The target was a glycosyl hydrolase family 28-related protein from Parabacteroides distasonis.

Target sequence: MKMIDVSKVRVFRGSLFVLLMLFMRIGWASNDDSTYNIVDFGAKGDGITDNTQFINRTIEACSLRGGGTVIIPEGTFLTGSILLKSKVNLFLESNAVVKGINNLEKYRSISDLNQDEAYYKVKPRNWNKALLLGDQVEGVSITGEGVIDGAHIQDKKGEEGMRGPHILSFVEIERD

Starting nanobody, numbered sequentially along the chain: EVQLVESGGGLVQAGGSLRLSCVASGITISDKIMAWYRQPPGNERDWVATIIDEGTYYADSVKGRFTVSRDNAKNTLYLQMNSLEPEDTATYYCWDAPSKIWGQGTLVTVSS

This is the structural model for those sequences.
């Protein structure tokens, strides 16, 4: 699996919530020691707390242990950019909502994260701000019955083409 | 059968210290995701600290004052609480994430 495994994406323009139905791609669980709940790393599903650091620290902890499943439990978890890592599956339980913060400053692009010019000798620049970022990751999936609700940012300056963050932004692993 | 038994709570003046212990039986806690939670009177349980392998993580309200650790030989999780404040008053619970088991709790009361 070279890319994020997302079965369906529905995006409405404007301020409406986007319901993203993700199909389950996870088989039966075989090792509870590889399961990481974001609440155990400080996340709060209260729809108010900025969970960006807590979600990302959970993913990082999971990745450092060789991968596994990061659980988003029931609740509304407000967040900016989530940095996906290889071999980490993001699982949204029933009634889990990952909700993008309505502030573009809370989002990153892959080019924001990579300042080494040697990187760009083999990779394209990517300035797309996104809720979910994958920089040369593999074995990633987003599964479960929850909802990913992207940001709804109004452009009051009238800049043409300015939009809220993308749901997903990826840079592929280099072909060999 | 998995059991978690907390101890070390009590009454302490503000600025004081306590060390809580959580003794596990029926499981080995080395390499497990273990956490401390607390429930202030009349409130919901709040996350305090988590330990996993070499990593420790803390709620902002306790960072720099509390330290989570474990002794694998004793199968015991610890919470060292320093510079205690009245807002730290709560029942403290040990949590074993894989088995989803709570301890019975130990009450900490911090007086001014």
């Amino acid at each position: 699996m070279k890319m994020i495994d997302v079965s369906k994406v529905r995006v409405f323009r404007g301020s409406l919530f986007v319901l993203l139905m993700l199909f389950m791609r996870i088989g039966w669980a075989s090792n509870d020691d590889s399961t990481y709940n974001i609440v155990d790393f400080g996340a709060k599903g209260d729809g108010i707390t900025d969970n960006t650091q807590f979600i990302n620290r959970t993913i990082e902890a999971c990745s450092l242990r060789g991968g596994g499943t990061v659980i988003i439990p029931e609740g509304t978890f407000l967040t900016g950019s989530i940095l996906l890592k290889s071999k980490v599956n993001l699982f949204l339980e029933s009634n889990a909502v990952v909700k993008g913060i309505n502030n573009l400053e809370k989002y990153r692009s892959i080019s924001d994260l990579n300042q080494d010019e040697a990187y760009y000798k083999v990779k394209p620049r990517n300035w797309n701000k996104a809720l979910l970022l994958g920089d040369q990751v593999e074995g990633v999936s987003i599964t479960g019955e929850g909802v990913i609700d992207g940001a709804h940012i109004q452009d009051k300056k009238g800049e043409e083409g300015m939009r809220g963050p993308h749901i997903l932004s990826f840079v592929e692993i280099e072909r060999d | 059968e998995v059991q978690l038994v907390e101890s070390g709570g009590g009454l302490v003046q503000a600025g004081g210290s306590l060390r809580l212990s959580c003794v596990a039986s029926g499981i080995t806690i080395s390499d497990k995701i273990m956490a401390w939670y607390r429930q202030p009177p009349g409130n919901e349980r709040d996350w305090v600290a988590t330990i996993i392998d070499e990593g420790t993580y803390y709620a902002d309200s306790v960072k720099g004052r509390f330290t989570v650790s474990r002794d694998n030989a004793k199968n015991t999780l610890y919470l060292q609480m320093n510079s205690l404040e009245p807002e730290d008053t709560a029942t403290y619970y040990c949590w074993d994430a894989p088995s989803k088991i709570w301890g019975q709790g130990t009450l900490v009361t911090v007086s001014s």

All structures and binding effects described here were computed, not measured.

Following I33->R + I52->L, predicted binding to the target fell sharply. The binder's I33 in CDR1 and I52 in CDR2 had both rested against target Y36, with I52 also reaching R65. The variant could not be placed reliably. A charge in a nonpolar contact or the altered branching at position 52 may have been responsible, and the starting nanobody remained the working design.

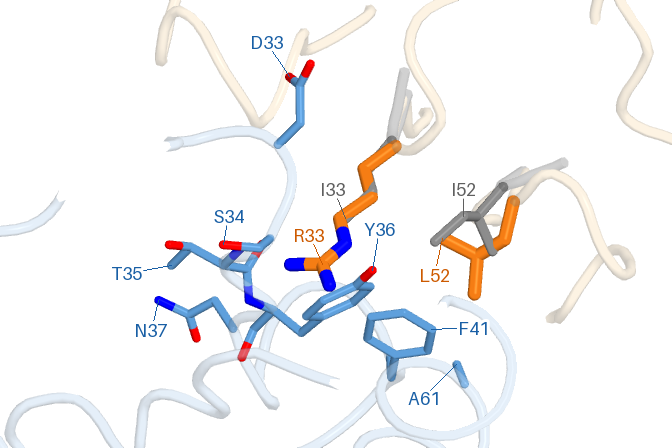
I33->R + I52->L laid onto the earlier pose near target Y36, F41 and A61, with old side chains gray, new ones orange and target residues blue. In every panel, a dashed line is a polar contact in that particular model; only those that persist from model to model count as bonds in the text.

Making D53->F + Y58->H in CDR2 sent predicted binding far down. Binder D53 had formed a salt bridge with target R65, whereas Y58 only grazed target R57. No dependable pose emerged. Losing the charge pair seemed the likelier cause, though neither mutation was tested alone.

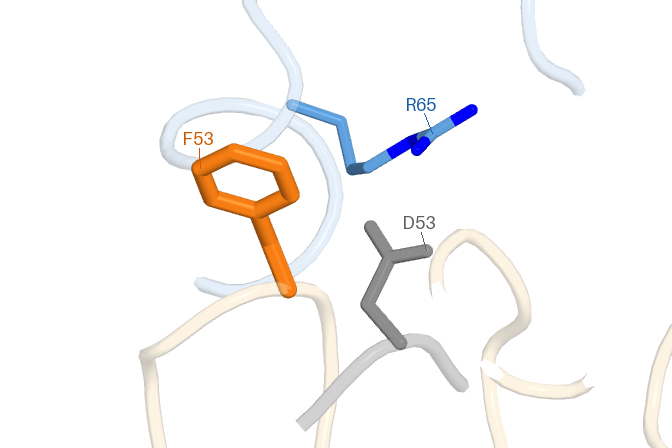
D53->F beside target R65.

Against the working design, S99->R was predicted to give a better binder, and it was kept. Neither serine nor arginine at this CDR3 position held a steady contact with the target, so the contacts did not explain the gain.

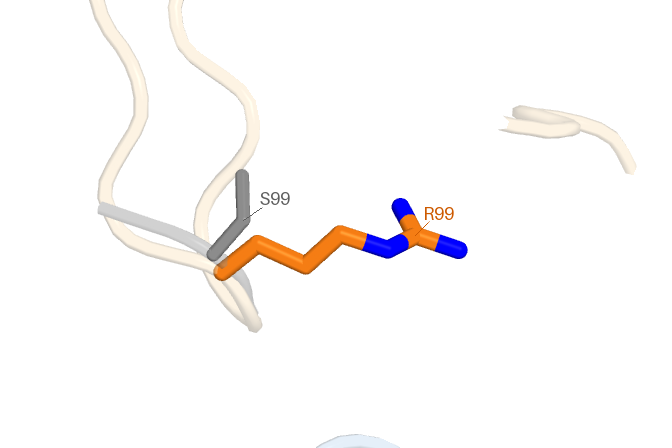
S99->R, with no target residue close enough to be drawn.

Carrying Y57->K + A97->M, the binder was expected to attach far less firmly. Its CDR2 residue Y57 had lain against target F41 and R57, and A97 in CDR3 had just brushed target D40. The model found no convincing pose. Lysine removed a ring and put a positive charge near an arginine, while methionine may have crowded D40.

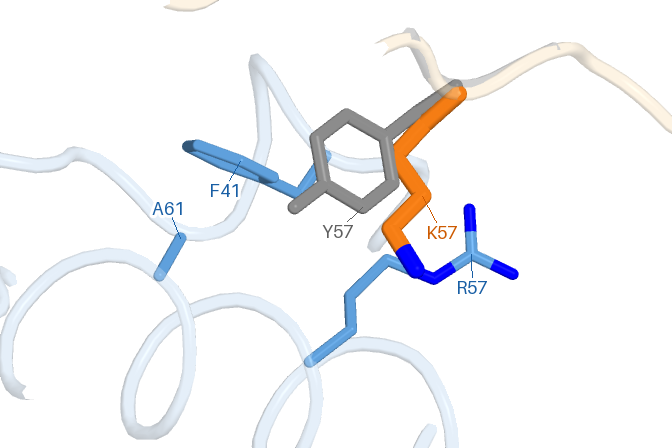
Y57->K laid onto the earlier pose near target F41, R57 and A61.

The next trial modeled I52->V + G55->L in CDR2, which appeared to enhance binding. The smaller V52 retained the contact with target R65 and added F41. L55 lightly touched target L64, where glycine had made no lasting contact. Better nonpolar coverage of these helical residues may have helped, and both mutations entered the working design.

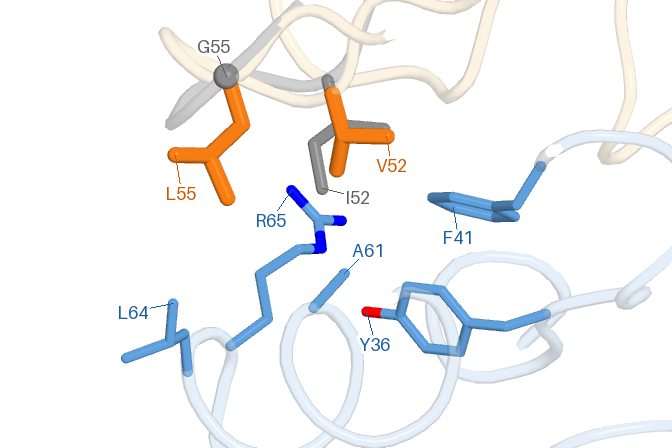
I52->V + G55->L among target Y36, F41, A61, L64 and R65.

The K32->G + Y57->K variant's affinity was estimated to be far below that of the working design. Glycine gave up the salt bridge from binder K32 in CDR1 to target D33. The pose shifted, leaving K57 against target Y36 instead of F41 and R57. The binder's framework residues Y37 and W47 also lost their hydrogen bonds to target D40, so the disruption spread beyond the mutated positions.

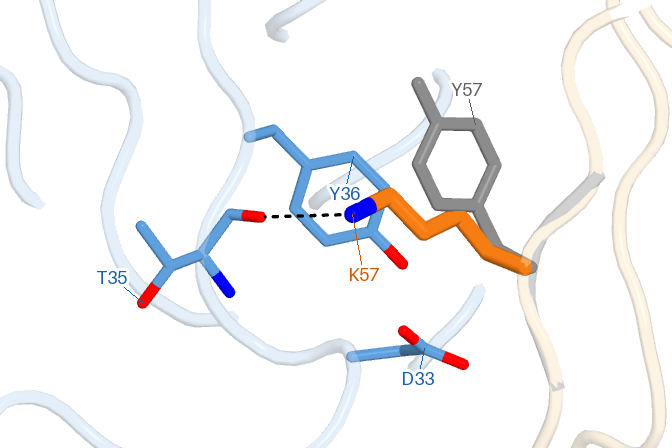
Y57->K, with the old binder laid onto the new pose near target D33, T35 and Y36.

Following Y57->M, computed binding was greatly reduced. Methionine still met target F41 and R57 and even reached F54, so lost contacts were not the explanation. This single mutation suggested that the site preferred a flat aromatic ring, able to lie against phenylalanine and arginine, to a flexible chain.

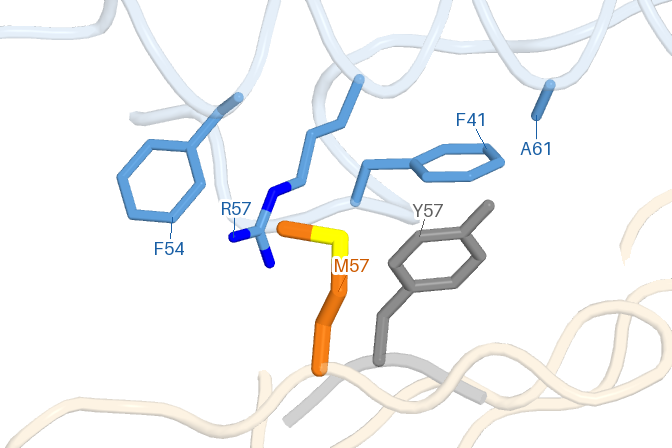
Y57->M among target F41, F54, R57 and A61.

With I33->L + W95->F, predicted binding went up, and the pair was carried forward. Binder L33 stayed on target Y36 and extended to F41. In CDR3, F95 packed against target D40 where tryptophan had donated a hydrogen bond. Elsewhere, binder L55 gained target A61 and V52 left F41. Improved packing may have outweighed the lost bond, but neither mutation could be credited separately.

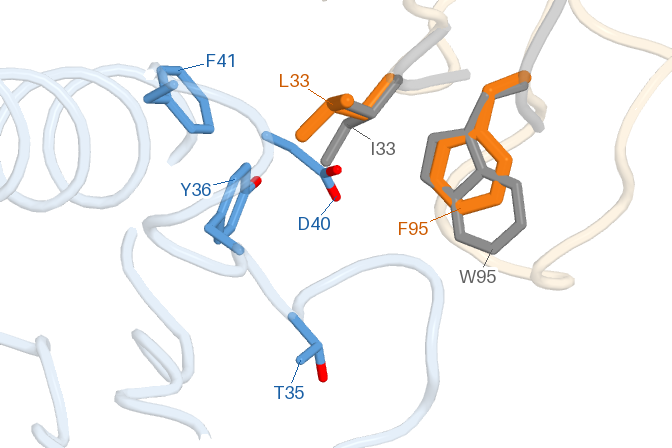
I33->L + W95->F near target T35, Y36, D40 and F41.

Against the working design, Y57->S + P98->D was predicted to leave a much poorer binder, and no trustworthy pose was obtained. Serine removed the ring covering target F41 and R57. In CDR3, P98 had sat against target D32, so aspartate there risked repulsion as well as a looser loop.

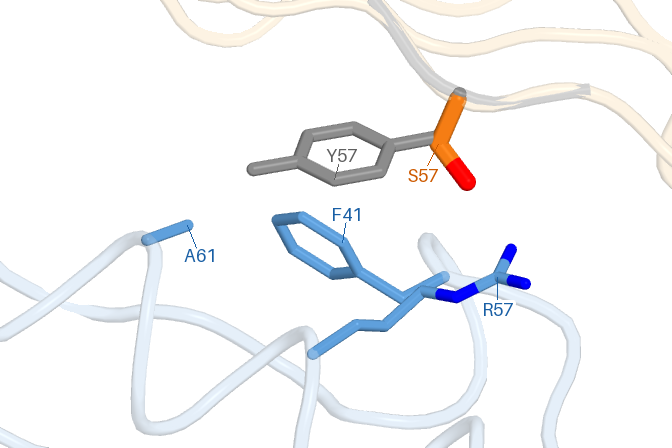
Y57->S laid onto the earlier pose near target F41, R57 and A61.

Carrying D53->P + R99->W, the binder was modeled as holding the target much less firmly. P53 still touched target R65 but could not form the salt bridge, and binder V52 and L55 lost R65 and A61 respectively. W99 made no steady contact, where arginine had by now been skimming target D32. As with phenylalanine at position 53, the missing negative charge was a plausible cause.

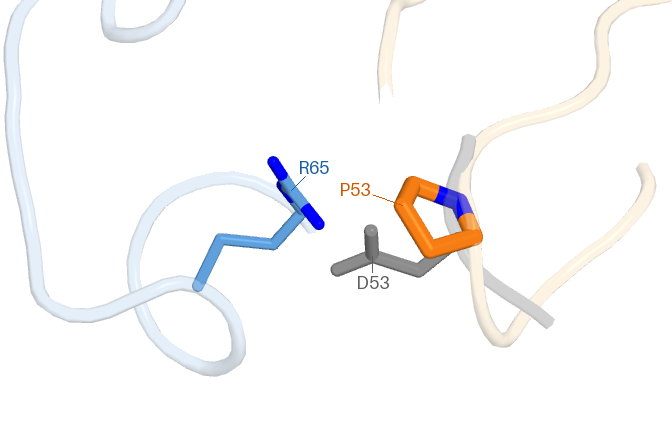
D53->P beside target R65.

Modeled on its own, T50->L appeared to impair binding severely. This CDR2 threonine had hydrogen-bonded to the backbone of target D40 while nestling against F41. The leucine variant had no reliable pose, probably because the larger side chain lacked a hydroxyl and fitted poorly.

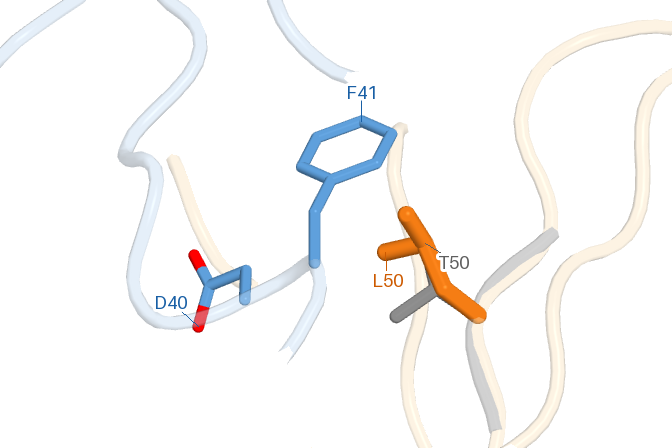
T50->L laid onto the earlier pose near target D40 and F41.

The L33->P + P98->N variant's affinity was estimated to be lower than the working design's. Binder P33 kept target Y36 but lost F41, which V52 picked up. N98 only brushed target D32 and T35, where proline had sat snugly on D32. Thinner packing at either position could have accounted for the decline.

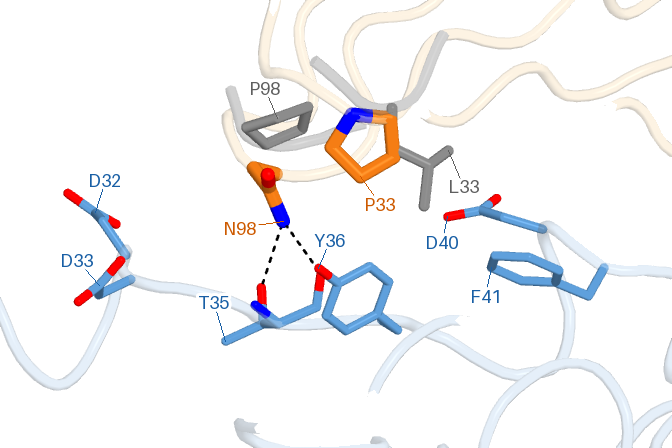
L33->P + P98->N near target D32, T35, Y36 and F41.

Following Y57->W + F95->Y, predicted binding was essentially unaltered, and the working design was retained. W57 preserved the contacts with target F41 and R57 and added A61, which binder L55 lost. Y95 lay against target D40 much as phenylalanine had. Both positions seemed to tolerate another aromatic residue, although opposing effects could have canceled.

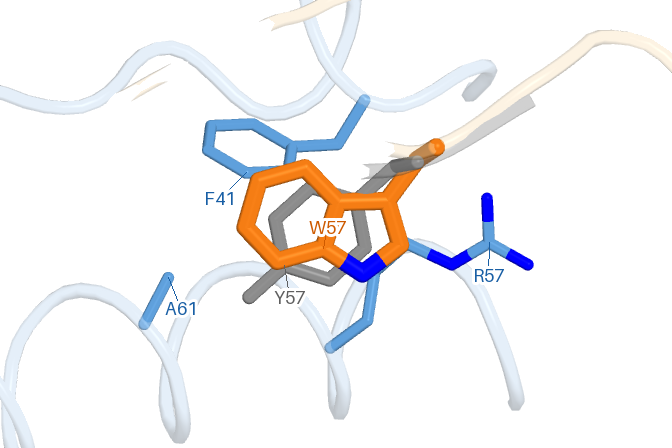
Y57->W among target F41, R57 and A61.

Making A97->L drove predicted binding steeply down. Leucine pressed on target D40, which alanine had scarcely reached, and the surrounding contacts rearranged. Binder L33 traded target F41 for R65, V52 gained F41 and A61, L55 lost A61, and K32 no longer packed on D33. Nonpolar bulk beside the hydrogen-bonded aspartate apparently disturbed the fit, consistent with the earlier methionine variant.

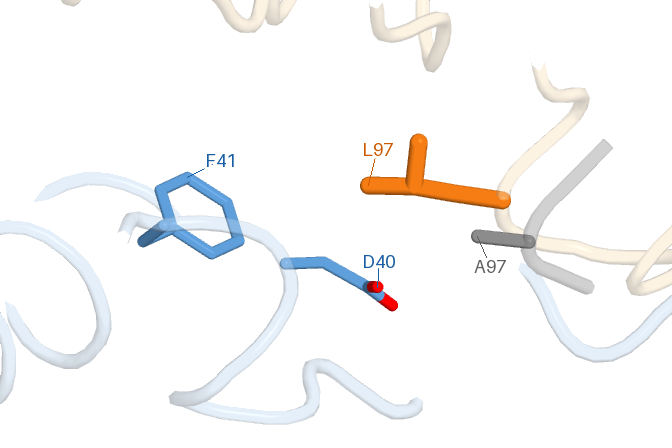
A97->L beside target D40 and F41.

Against the working design, R99->Y was predicted to leave binding about the same, and it was not adopted. Tyrosine exchanged a glancing contact with target D32 for packing on N31. A positive charge therefore did not seem necessary at this peripheral position.

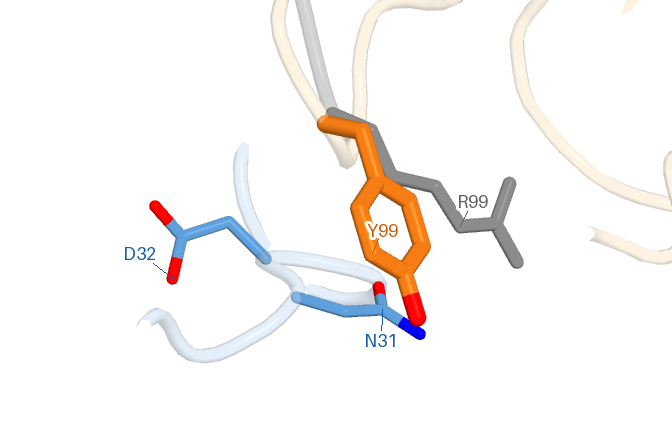
R99->Y near target N31 and D32.

Carrying T50->F + Y58->E, the binder was expected to attach far more weakly, and it could not be docked with confidence. Like leucine, F50 added bulk and removed the hydroxyl that bonded to the target's D40 backbone. That may have been enough, although the effect of replacing Y58, which had only fringed target R57, was not isolated.

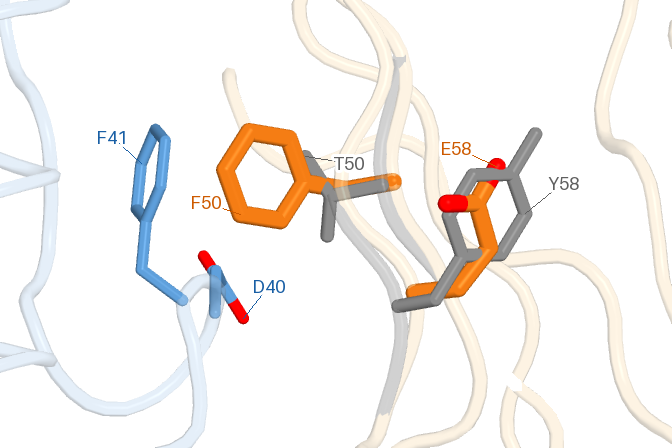
T50->F + Y58->E laid onto the earlier pose near target D40 and F41.

The best design combined I33->L + I52->V + G55->L + W95->F + S99->R. It had a confidently modeled interface and was predicted to bind far better than the starting nanobody.

Final sequence: EVQLVESGGGLVQAGGSLRLSCVASGITISDKLMAWYRQPPGNERDWVATIVDELTYYADSVKGRFTVSRDNAKNTLYLQMNSLEPEDTATYYCFDAPRKIWGQGTLVTVSS

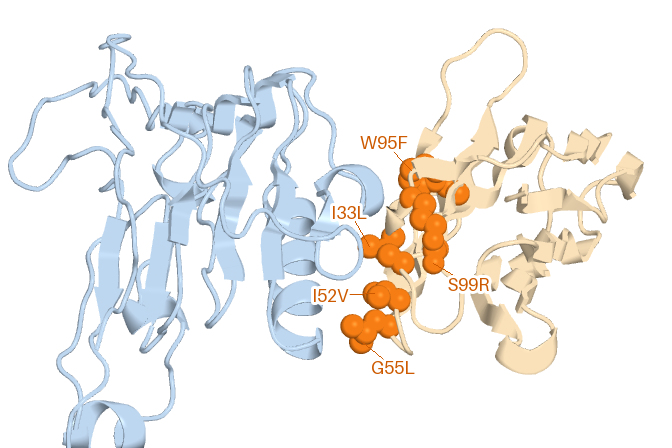
The whole final complex, with the target pale blue, the binder pale orange and side chains that differ from the start as orange spheres.

The predictions favored a binder anchored on target D40 and F41. Binder Y37, W47 and T50 supplied hydrogen bonds to D40, W47 also covered F41 and G42, and Y37 bonded to the V39 backbone. Position 50 suited a small hydroxyl-bearing side chain, position 97 a small residue, and position 57 an aromatic ring against target F41 and R57. Position 95 accepted an aromatic residue without a hydrogen bond.

Around this center, the favored design placed aliphatic side chains on the target's nonpolar surfaces: L33 on Y36 and F41, V52 on the stem of R65, and L55 on A61 and L64. It also kept the salt bridges from binder D53 to target R65 and from binder K32 to target D33, a backbone hydrogen bond from binder D31 to R65, and P98 against target D32, though these were never tested singly.

The clearest things to avoid were bulk at binder positions 50 and 97 and a nonaromatic residue at 57. Variants that removed either salt bridge or put arginine or proline at 33 also fared worse in the predictions, always alongside a second mutation.